Scientist: The target is an HTH arsR-type domain-containing protein.

Target sequence: MTSITTDRRVEIIKALAHPVRLEIAQSLADGPRCVSDFVEKFGCDMSTVSKHLTLMRKAGWVSCEKKGLQVYYQLSCECLPTFLRCIESIGEDTSACDC

Starting binder: PSPIAVAAELLNEVADLLRAGDVKGMRRKTRRRARELLSSPRFARRFARYFIRFLMPVARKFFPEQAAAAEANHQ

Structure prediction before any mutation:
């Protein structure tokens, strides 16, 4: 088994510690997306989106696959979609989540 | 602030606690900060519960003894 340092564990958490990166993860919960989809969604340039995706990929939150001329990203962590759906439901009707 | 923005801020704030393996401290700070950042006490409690639930699998993987102690004490 490969040991992970404490600093690596923090970097994994910090890779999600940005509103844009959490929104990227939220979009990926619905299926794979490419960089241009996020450029359109956030209205920021390609290099900014690519930096966010690289941080998330290096931390292990997303993986990528080249399909033709585009690189598609998908979530690598099964726990993220559950958390993101719960966050979305908090602002909705009170009966949506009875925990 | 939006629940996404609160989540991002809290992840930054608790990262060092998880770095030290302070799972109980992470849970306490999450509850306190959620109450401070979210105006609804009901929202704050639900947010903190889900936020901690998300982080506990990470804590169990990297700090199993500390995570087990935190869950047993319900802090």
């Amino acid at each position: 088994m490969t040991s992970i340092t404490t600093d690596r564990r923090v970097e994994i958490i910090k890779a999600l510690a940005h509103p844009v990166r959490l929104e990227i993860a939220q979009s990926l919960a619905d299926g794979p997306r490419c960089v241009s989809d996020f450029v359109e969604k956030f209205g920021c340039d390609m290099s900014t989106v690519s930096k966010h995706l690289t941080l998330m990929r290096k931390a292990g939150w997303v993986s990528c696959e080249k399909k033709g001329l585009q690189v598609y990203y998908q979530l690598s962590c099964e726990c993220l979609p559950t958390f993101l759906r719960c966050i979305e439901s908090i602002g909705e009707d009170t009966s949506a989540c009875d925990c | 602030p939006s629940p996404i923005a609160v989540a991002a801020e809290l992840l930054n704030e608790v990262a060092d606690l998880l770095r030290a393996g302070d799972v109980k401290g992470m849970r306490r700070k999450t509850r306190r900060r959620a109450r401070e950042l979210l105006s609804s006490p009901r929202f704050a409690r639900r947010f903190a519960r889900y936020f901690i639930r998300f982080l506990m699998p990470v804590a169990r993987k990297f700090f199993p003894e500390q995570a087990a102690a935190a869950e047993a004490n319900h802090q």

Colleague: All structures and outcomes here are computed predictions about the interface, not measurements.

Scientist: Does P3L/A20Y make this a better binder?

Colleague: No, it is predicted to be a worse one. In the binder's first helix, Pro3 only grazes target Ile87, and Ala20 has no stable contact. The variant cannot be placed reliably, so contacts don't explain the decline. The starting design remains the current lead.

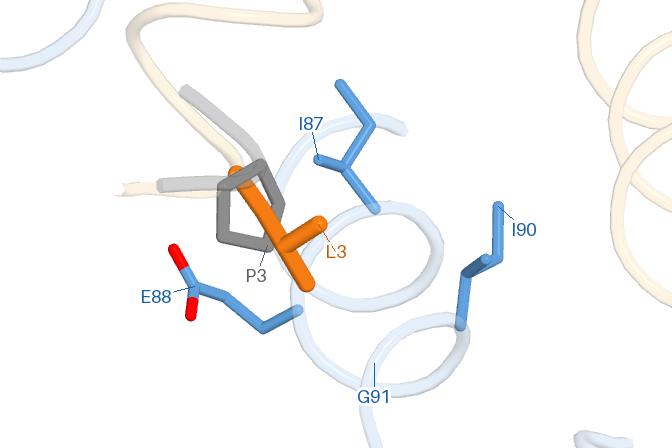
P3L near target Ile87, Glu88, Ile90 and Gly91, with the old side chain gray, the new one orange and target residues blue. Each close-up shows one of several predicted models, with close polar atoms joined by dashes; the text follows the consensus of the predictions, so the two can differ.

Scientist: Would L11K/R46F disrupt binding?

Colleague: Yes, severe disruption is predicted. Binder Leu11 nestles against target Ile13, Leu16, Ala17 and Leu22, while Arg46, in the binder's third helix, hydrogen-bonds to the target's Cys97 backbone. No reliable pose emerges for the variant. Burying lysine's charge is probably costly, and phenylalanine's side chain cannot make that hydrogen bond.

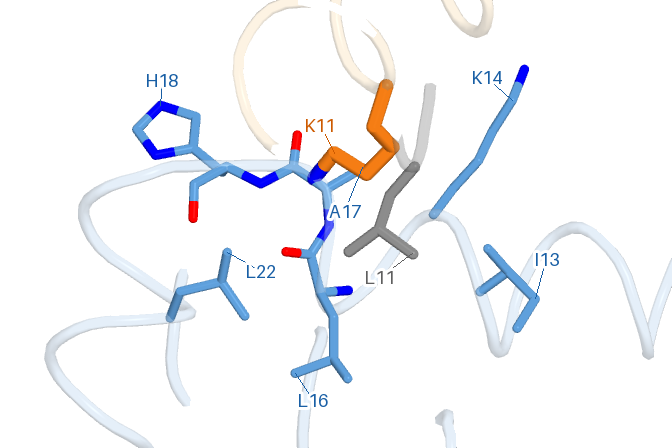
L11K laid onto the earlier pose, among target Ile13, Leu16, Ala17 and Leu22.

Scientist: Suppose A59M is introduced. What happens to binding?

Colleague: It is predicted to improve greatly, making this the current lead. Neither alanine nor methionine at this third-helix position holds a target contact, so the effect may be indirect. Elsewhere, binder Asn12 gains a hydrogen bond to target Lys14, and binder Ala15 and Val58 settle against target Ile13 and Trp61, respectively.

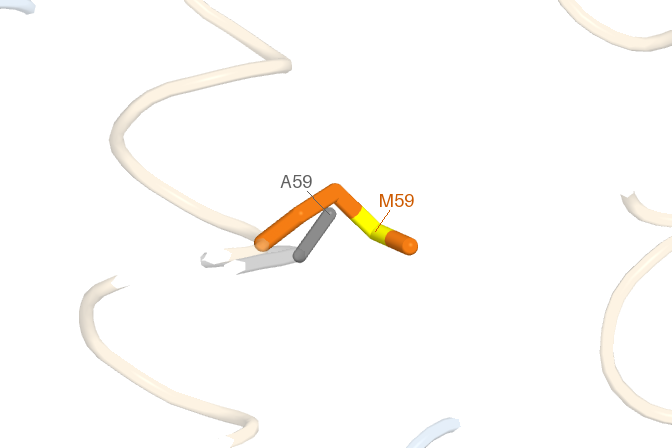
A59M, with the old binder laid onto the new pose and no target residue close enough to draw.

Scientist: Should Y50L be considered a gain-of-binding variant?

Colleague: No, its predicted effect is neutral. Binder Tyr50, in the third helix, lies against target Cys86, Cys97 and Cys99. Leucine trades the Cys97 contact for target Phe83 and Ile90, apparently an even hydrophobic exchange. Tyrosine stays.

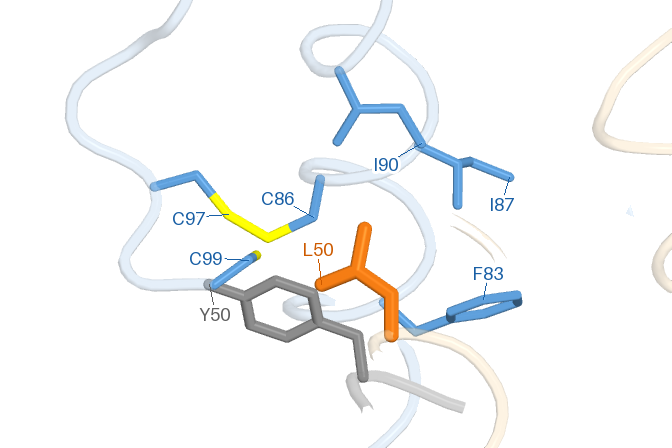
Y50L beside target Phe83, Cys86, Ile90, Cys97 and Cys99.

Scientist: Tell me whether R19A/F43E raises binding.

Colleague: It does in the prediction, and both mutations join the current lead. Binder position 19 still touches target Val10, while position 43 keeps target Ile90 and adds Gly91. Nearby, binder Arg46 gains a hydrogen bond to the target's Glu92 backbone, and binder Arg49 a salt bridge with target Asp98. Those polar links may help, but neither mutation can take sole credit.

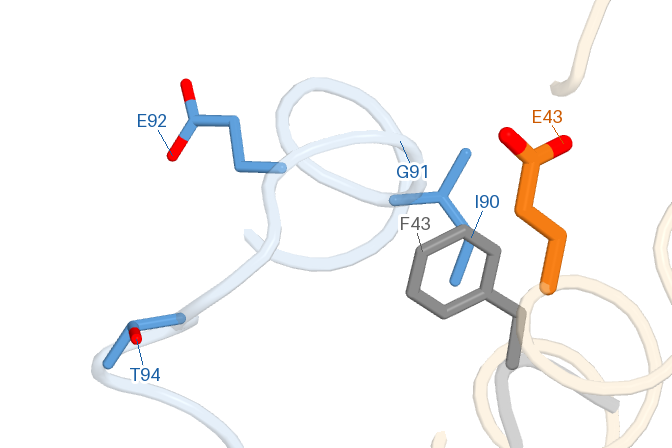
F43E near target Ile90, Gly91, Glu92 and Thr94.

Scientist: Should I expect A15W/R49K to boost binding?

Colleague: No, expect a steep decline. Binder Ala15 fits against target Ile13 and Lys14, whereas tryptophan merely brushes target Arg9, suggesting that its bulk fits poorly. Lysine at binder position 49 keeps the positive charge but loses the salt bridge to target Asp98. Either change could be responsible.

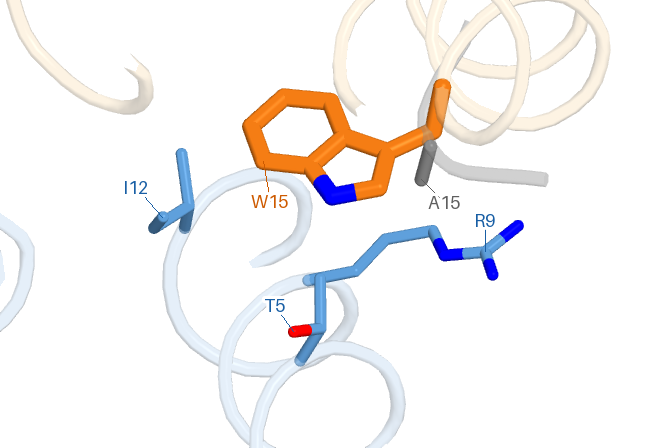
A15W, with the old binder laid onto the new pose, near target Thr5, Arg9 and Ile12.

Scientist: Does L11F/E43I improve the binder?

Colleague: No, predicted binding is about the same, so neither is kept. Binder Phe11 retains leucine's contacts and adds target Ile13 and Phe83, while binder Ile43 holds target Ile90 but loses Gly91. The extra packing may be offset by lost polar links, from binder Asn12 to the target's Ala17 backbone and from binder Asp16 to target Lys14.

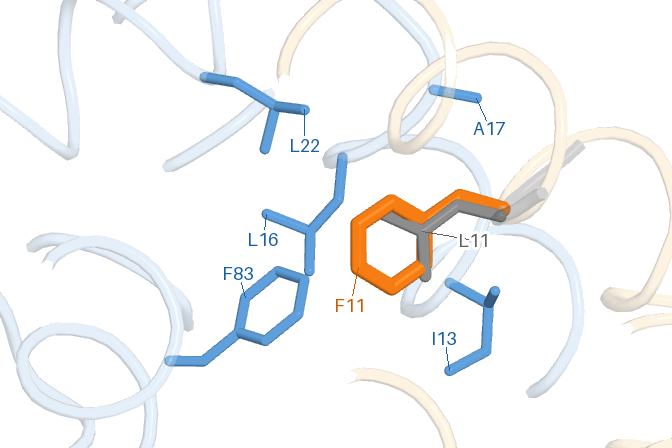
L11F among target Ile13, Leu16, Ala17, Leu22 and Phe83.

Scientist: Would R46Y/Q66F disrupt binding?

Colleague: Yes, modelled binding falls sharply. Binder Arg46 rests on target Ile90, hydrogen-bonds to the backbone of target Glu92 and Asp93, and pairs with target Asp98. Tyrosine only skims Ile90, and being uncharged probably suits this acidic loop poorly. In the binder's fourth helix, Phe66 also loses glutamine's faint contact with target Arg9.

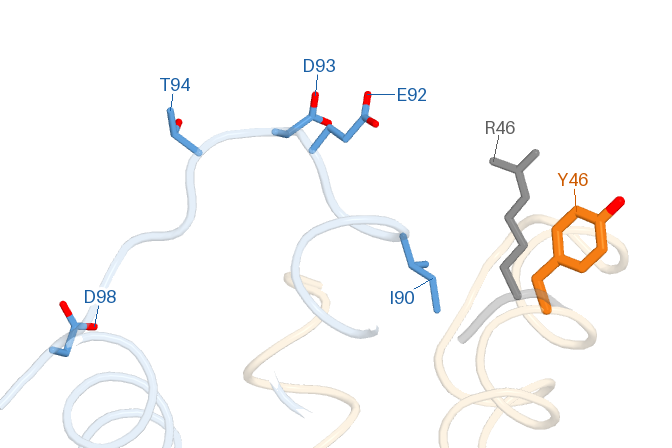
R46Y near target Ile90, Glu92, Asp93 and Asp98.

Scientist: Suppose the binder carries R46E/F47V. What happens?

Colleague: Binding is expected to weaken greatly. Binder Glu46 keeps none of arginine's contacts, plausibly because the acidic loop repels it. Next door, binder Phe47 leans on target Ile87, whereas the smaller valine meets target Ile90 instead. This round cannot separate the two effects.

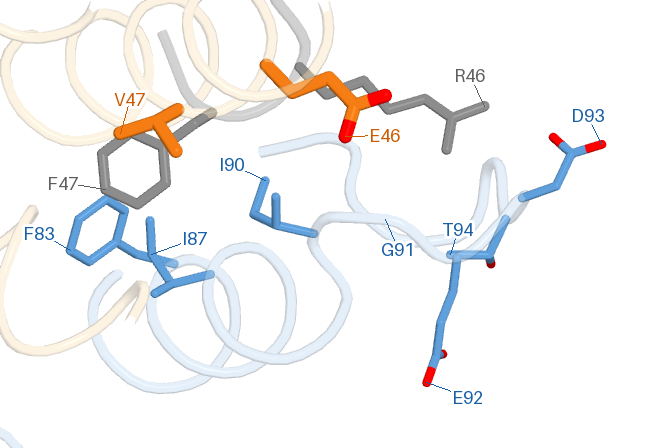
R46E/F47V near target Phe83, Ile87, Ile90, Glu92 and Asp93.

Scientist: Should R46K/Q66D count as a gain-of-binding variant?

Colleague: No, computed binding is about level, and the current lead stands. Binder Lys46 still touches target Ile90 but lacks arginine's hydrogen bonds and salt bridge. Binder Asp66 turns a glancing contact with target Arg9 into a salt bridge. That may compensate, or keeping a positive charge near the acidic loop may be enough.

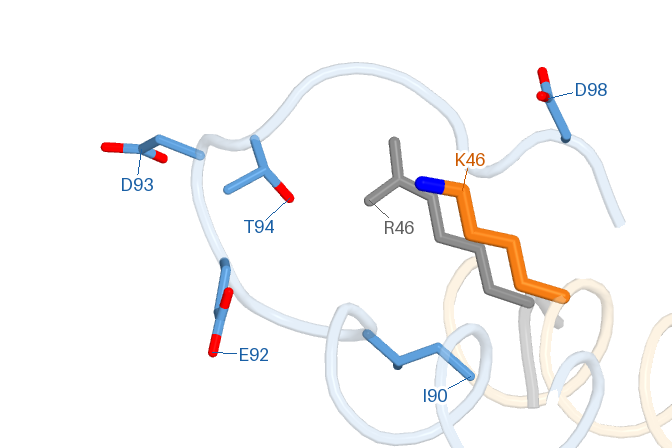
R46K beside target Ile90, Glu92, Asp93 and Asp98.

Scientist: Say whether L18I/F63M raises binding.

Colleague: It does, by prediction, and this becomes the current lead. In the first helix, binder Leu18 only grazes target Thr6, Val10 and Ile13, while isoleucine sits firmly against target Arg9 and Val10. In a binder loop, Met63 keeps phenylalanine's contact with target Arg9 but releases target Ile13, which binder Leu11 now reaches. Together, the new shapes may fit this target helix better.

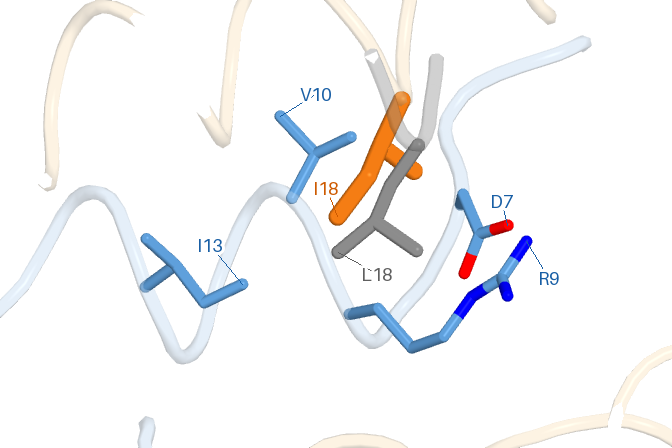
L18I near target Asp7, Arg9, Val10 and Ile13.

Scientist: Should I expect a boost from E43H/F51W?

Colleague: No, expect a large drop. Binder His43 keeps target Ile90 but loses Gly91, and binder Trp51 meets target Phe83 just as phenylalanine does. Binder Leu38 also loses its packing against target Ile90, and binder Arg46 its hydrogen bond to that residue's backbone. The larger ring might nudge the third helix, but the contacts leave the cause uncertain.

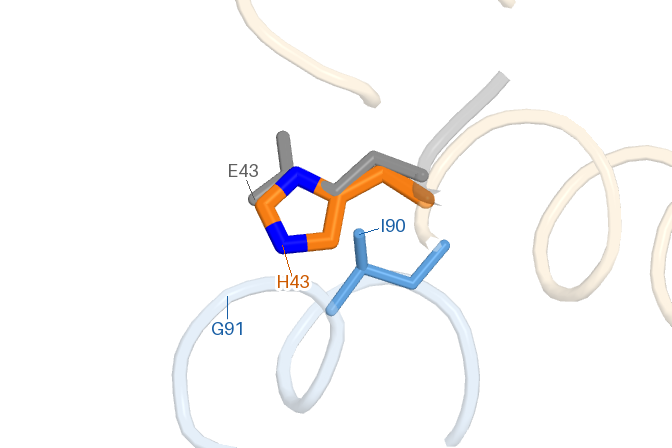
E43H beside target Ile90 and Gly91.

Scientist: Does V58F make a better binder?

Colleague: No, a worse one in the prediction. Val58, in the binder's third helix, rests against target Trp61, while phenylalanine goes to target Ile12 and Ile13 instead. The salt bridge from binder Asp16 to target Lys14 also disappears. As a lone mutation, this suggests that compact valine fits here better than a large ring.

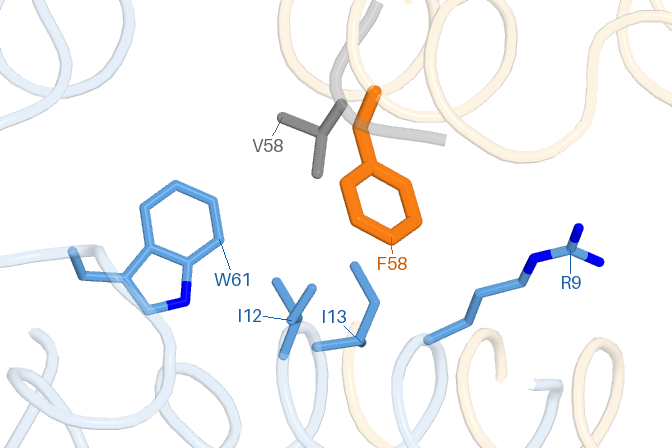
V58F among target Arg9, Ile12, Ile13 and Trp61.

Scientist: Would A15W/F51I disrupt binding to the target?

Colleague: Yes, the predicted loss is large. Binder Trp15 keeps alanine's partners, target Ile13 and Lys14, and adds Val10, while binder Ile51 still touches target Phe83. Those contacts don't explain the loss. However, binder Ala7 parts from target Phe83 and binder Leu11 from target Leu22, so tryptophan may be wedging the first helix away.

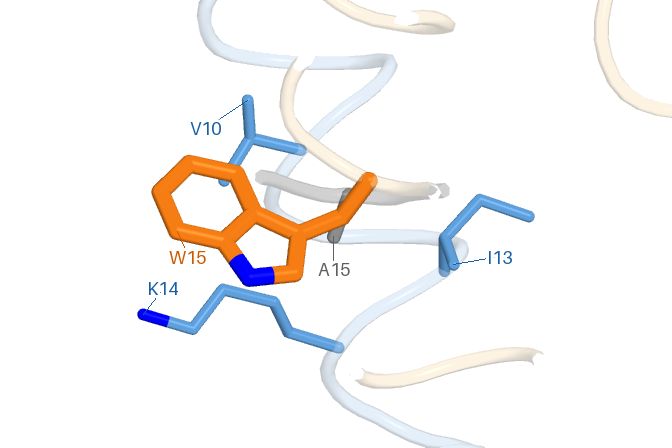
A15W beside target Val10, Ile13 and Lys14.

Scientist: Suppose L38A/F54Y goes in. How does binding respond?

Colleague: It is expected to weaken. Shortening Leu38, in a binder loop, removes its contact with target Ile90. Binder Phe54 occupies a hydrophobic pocket of target Leu16, Trp61, Cys79, Leu80 and Phe83. Tyrosine keeps Phe83 but moves toward target Thr82, Cys86 and Cys97, hydrogen-bonding to the Cys97 backbone. Its hydroxyl may be unwelcome in the pocket, though either mutation could contribute.

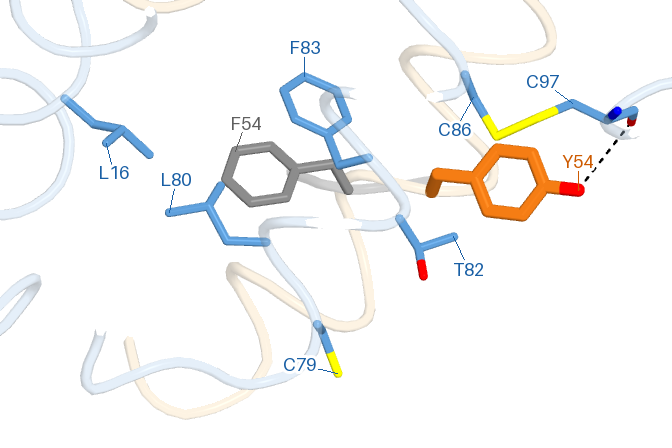
F54Y among target Leu16, Cys79, Leu80, Thr82, Phe83, Cys86 and Cys97.

Scientist: Should I4R/F47A be considered a gain-of-binding variant?

Colleague: No, it is predicted to lose binding heavily. Binder Arg4 keeps isoleucine's contacts with target Pro19 and Leu22, adds Glu23, and forms a salt bridge with target Glu88. Binder Ala47 retains target Ile90 but, unlike phenylalanine, misses Ile87. Losing that ring may outweigh the new salt bridge, although the arginine could carry its own cost.

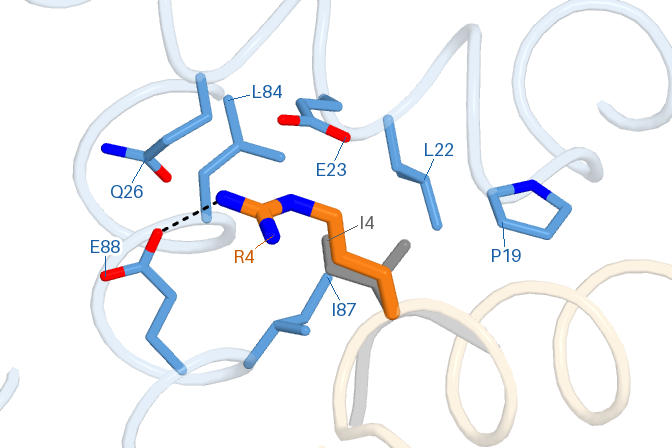
I4R near target Pro19, Leu22, Glu23 and Glu88.

Scientist: Tell me whether V14I/F54D raises binding.

Colleague: It doesn't; predicted binding falls. Binder position 14 loses its light touch on target Ile13. Binder Asp54 contacts target Phe83 and Cys86, abandoning the rest of the pocket that phenylalanine fills. A short, charged side chain probably suits those nonpolar walls poorly, though this round doesn't isolate it.

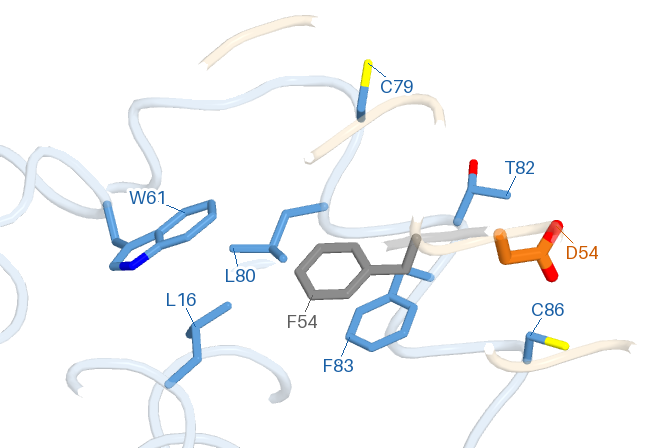
F54D with target Leu16, Trp61, Cys79, Leu80, Phe83 and Cys86.

Scientist: Should I expect R46H/F47N to boost binding?

Colleague: No, expect a major decline, along with a shifted pose. Binder His46 just brushes target Thr94, giving up arginine's backbone hydrogen bonds and its salt bridge to target Asp98. Binder Asn47 keeps target Ile90 but loses Ile87. Histidine is shorter and mostly neutral, and asparagine is polar, so both charge pairing and hydrophobic packing probably suffer.

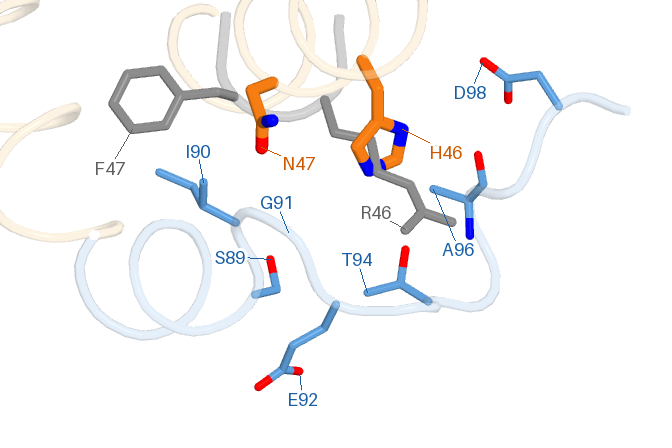
R46H/F47N near target Ile90, Glu92, Thr94 and Asp98.

Scientist: Which design ranks highest overall?

Colleague: The one carrying L18I/R19A/F43E/A59M/F63M. It is predicted to bind far better than the start, and its interface is modelled with confidence.

Final sequence: PSPIAVAAELLNEVADLIAAGDVKGMRRKTRRRARELLSSPREARRFARYFIRFLMPVMRKFMPEQAAAAEANHQ

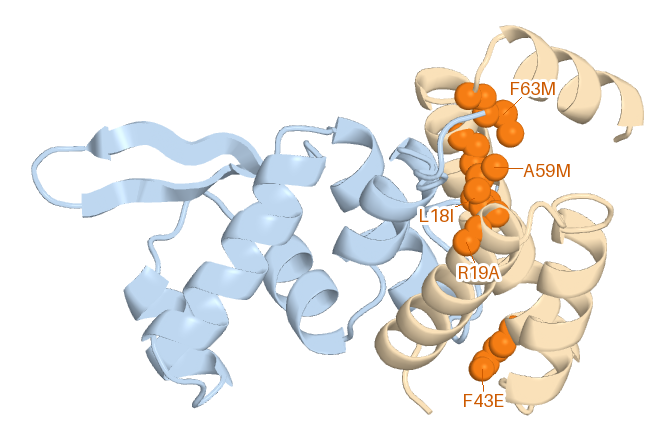
The whole final complex, with the target pale blue, the binder pale orange and the side chains that differ from the start as orange spheres.

Scientist: What does this target want from a binder?

Colleague: The predictions favor a hydrophobic center with polar links at its edges. On the binder's first helix, they favor nonpolar Ile4 against target Pro19 and Leu22, leucine or perhaps phenylalanine at 11, a small residue at 15, and isoleucine at 18. Binder Asn12 and Asp16 supply polar partners for target Lys14.

On the binder's third helix, they favor phenylalanine at 47, 51 and 54, covering target Ile87, Phe83 and the pocket beside Trp61. Binder position 46 does best with a positive charge, with arginine bonding to the target's acidic loop alongside binder Arg42 and Arg49. Binder position 50 tolerates leucine, 58 prefers valine to phenylalanine, and methionine at 59 is the only improvement isolated to one mutation, despite lying off the contact surface.

They disfavor charge at binder position 11, bulk at 15 or 58, polar groups at 54, replacing the rings at 47 or 51, and removing the positive charge at 46. Most of those warnings rest on paired mutations, so each position's share remains an inference.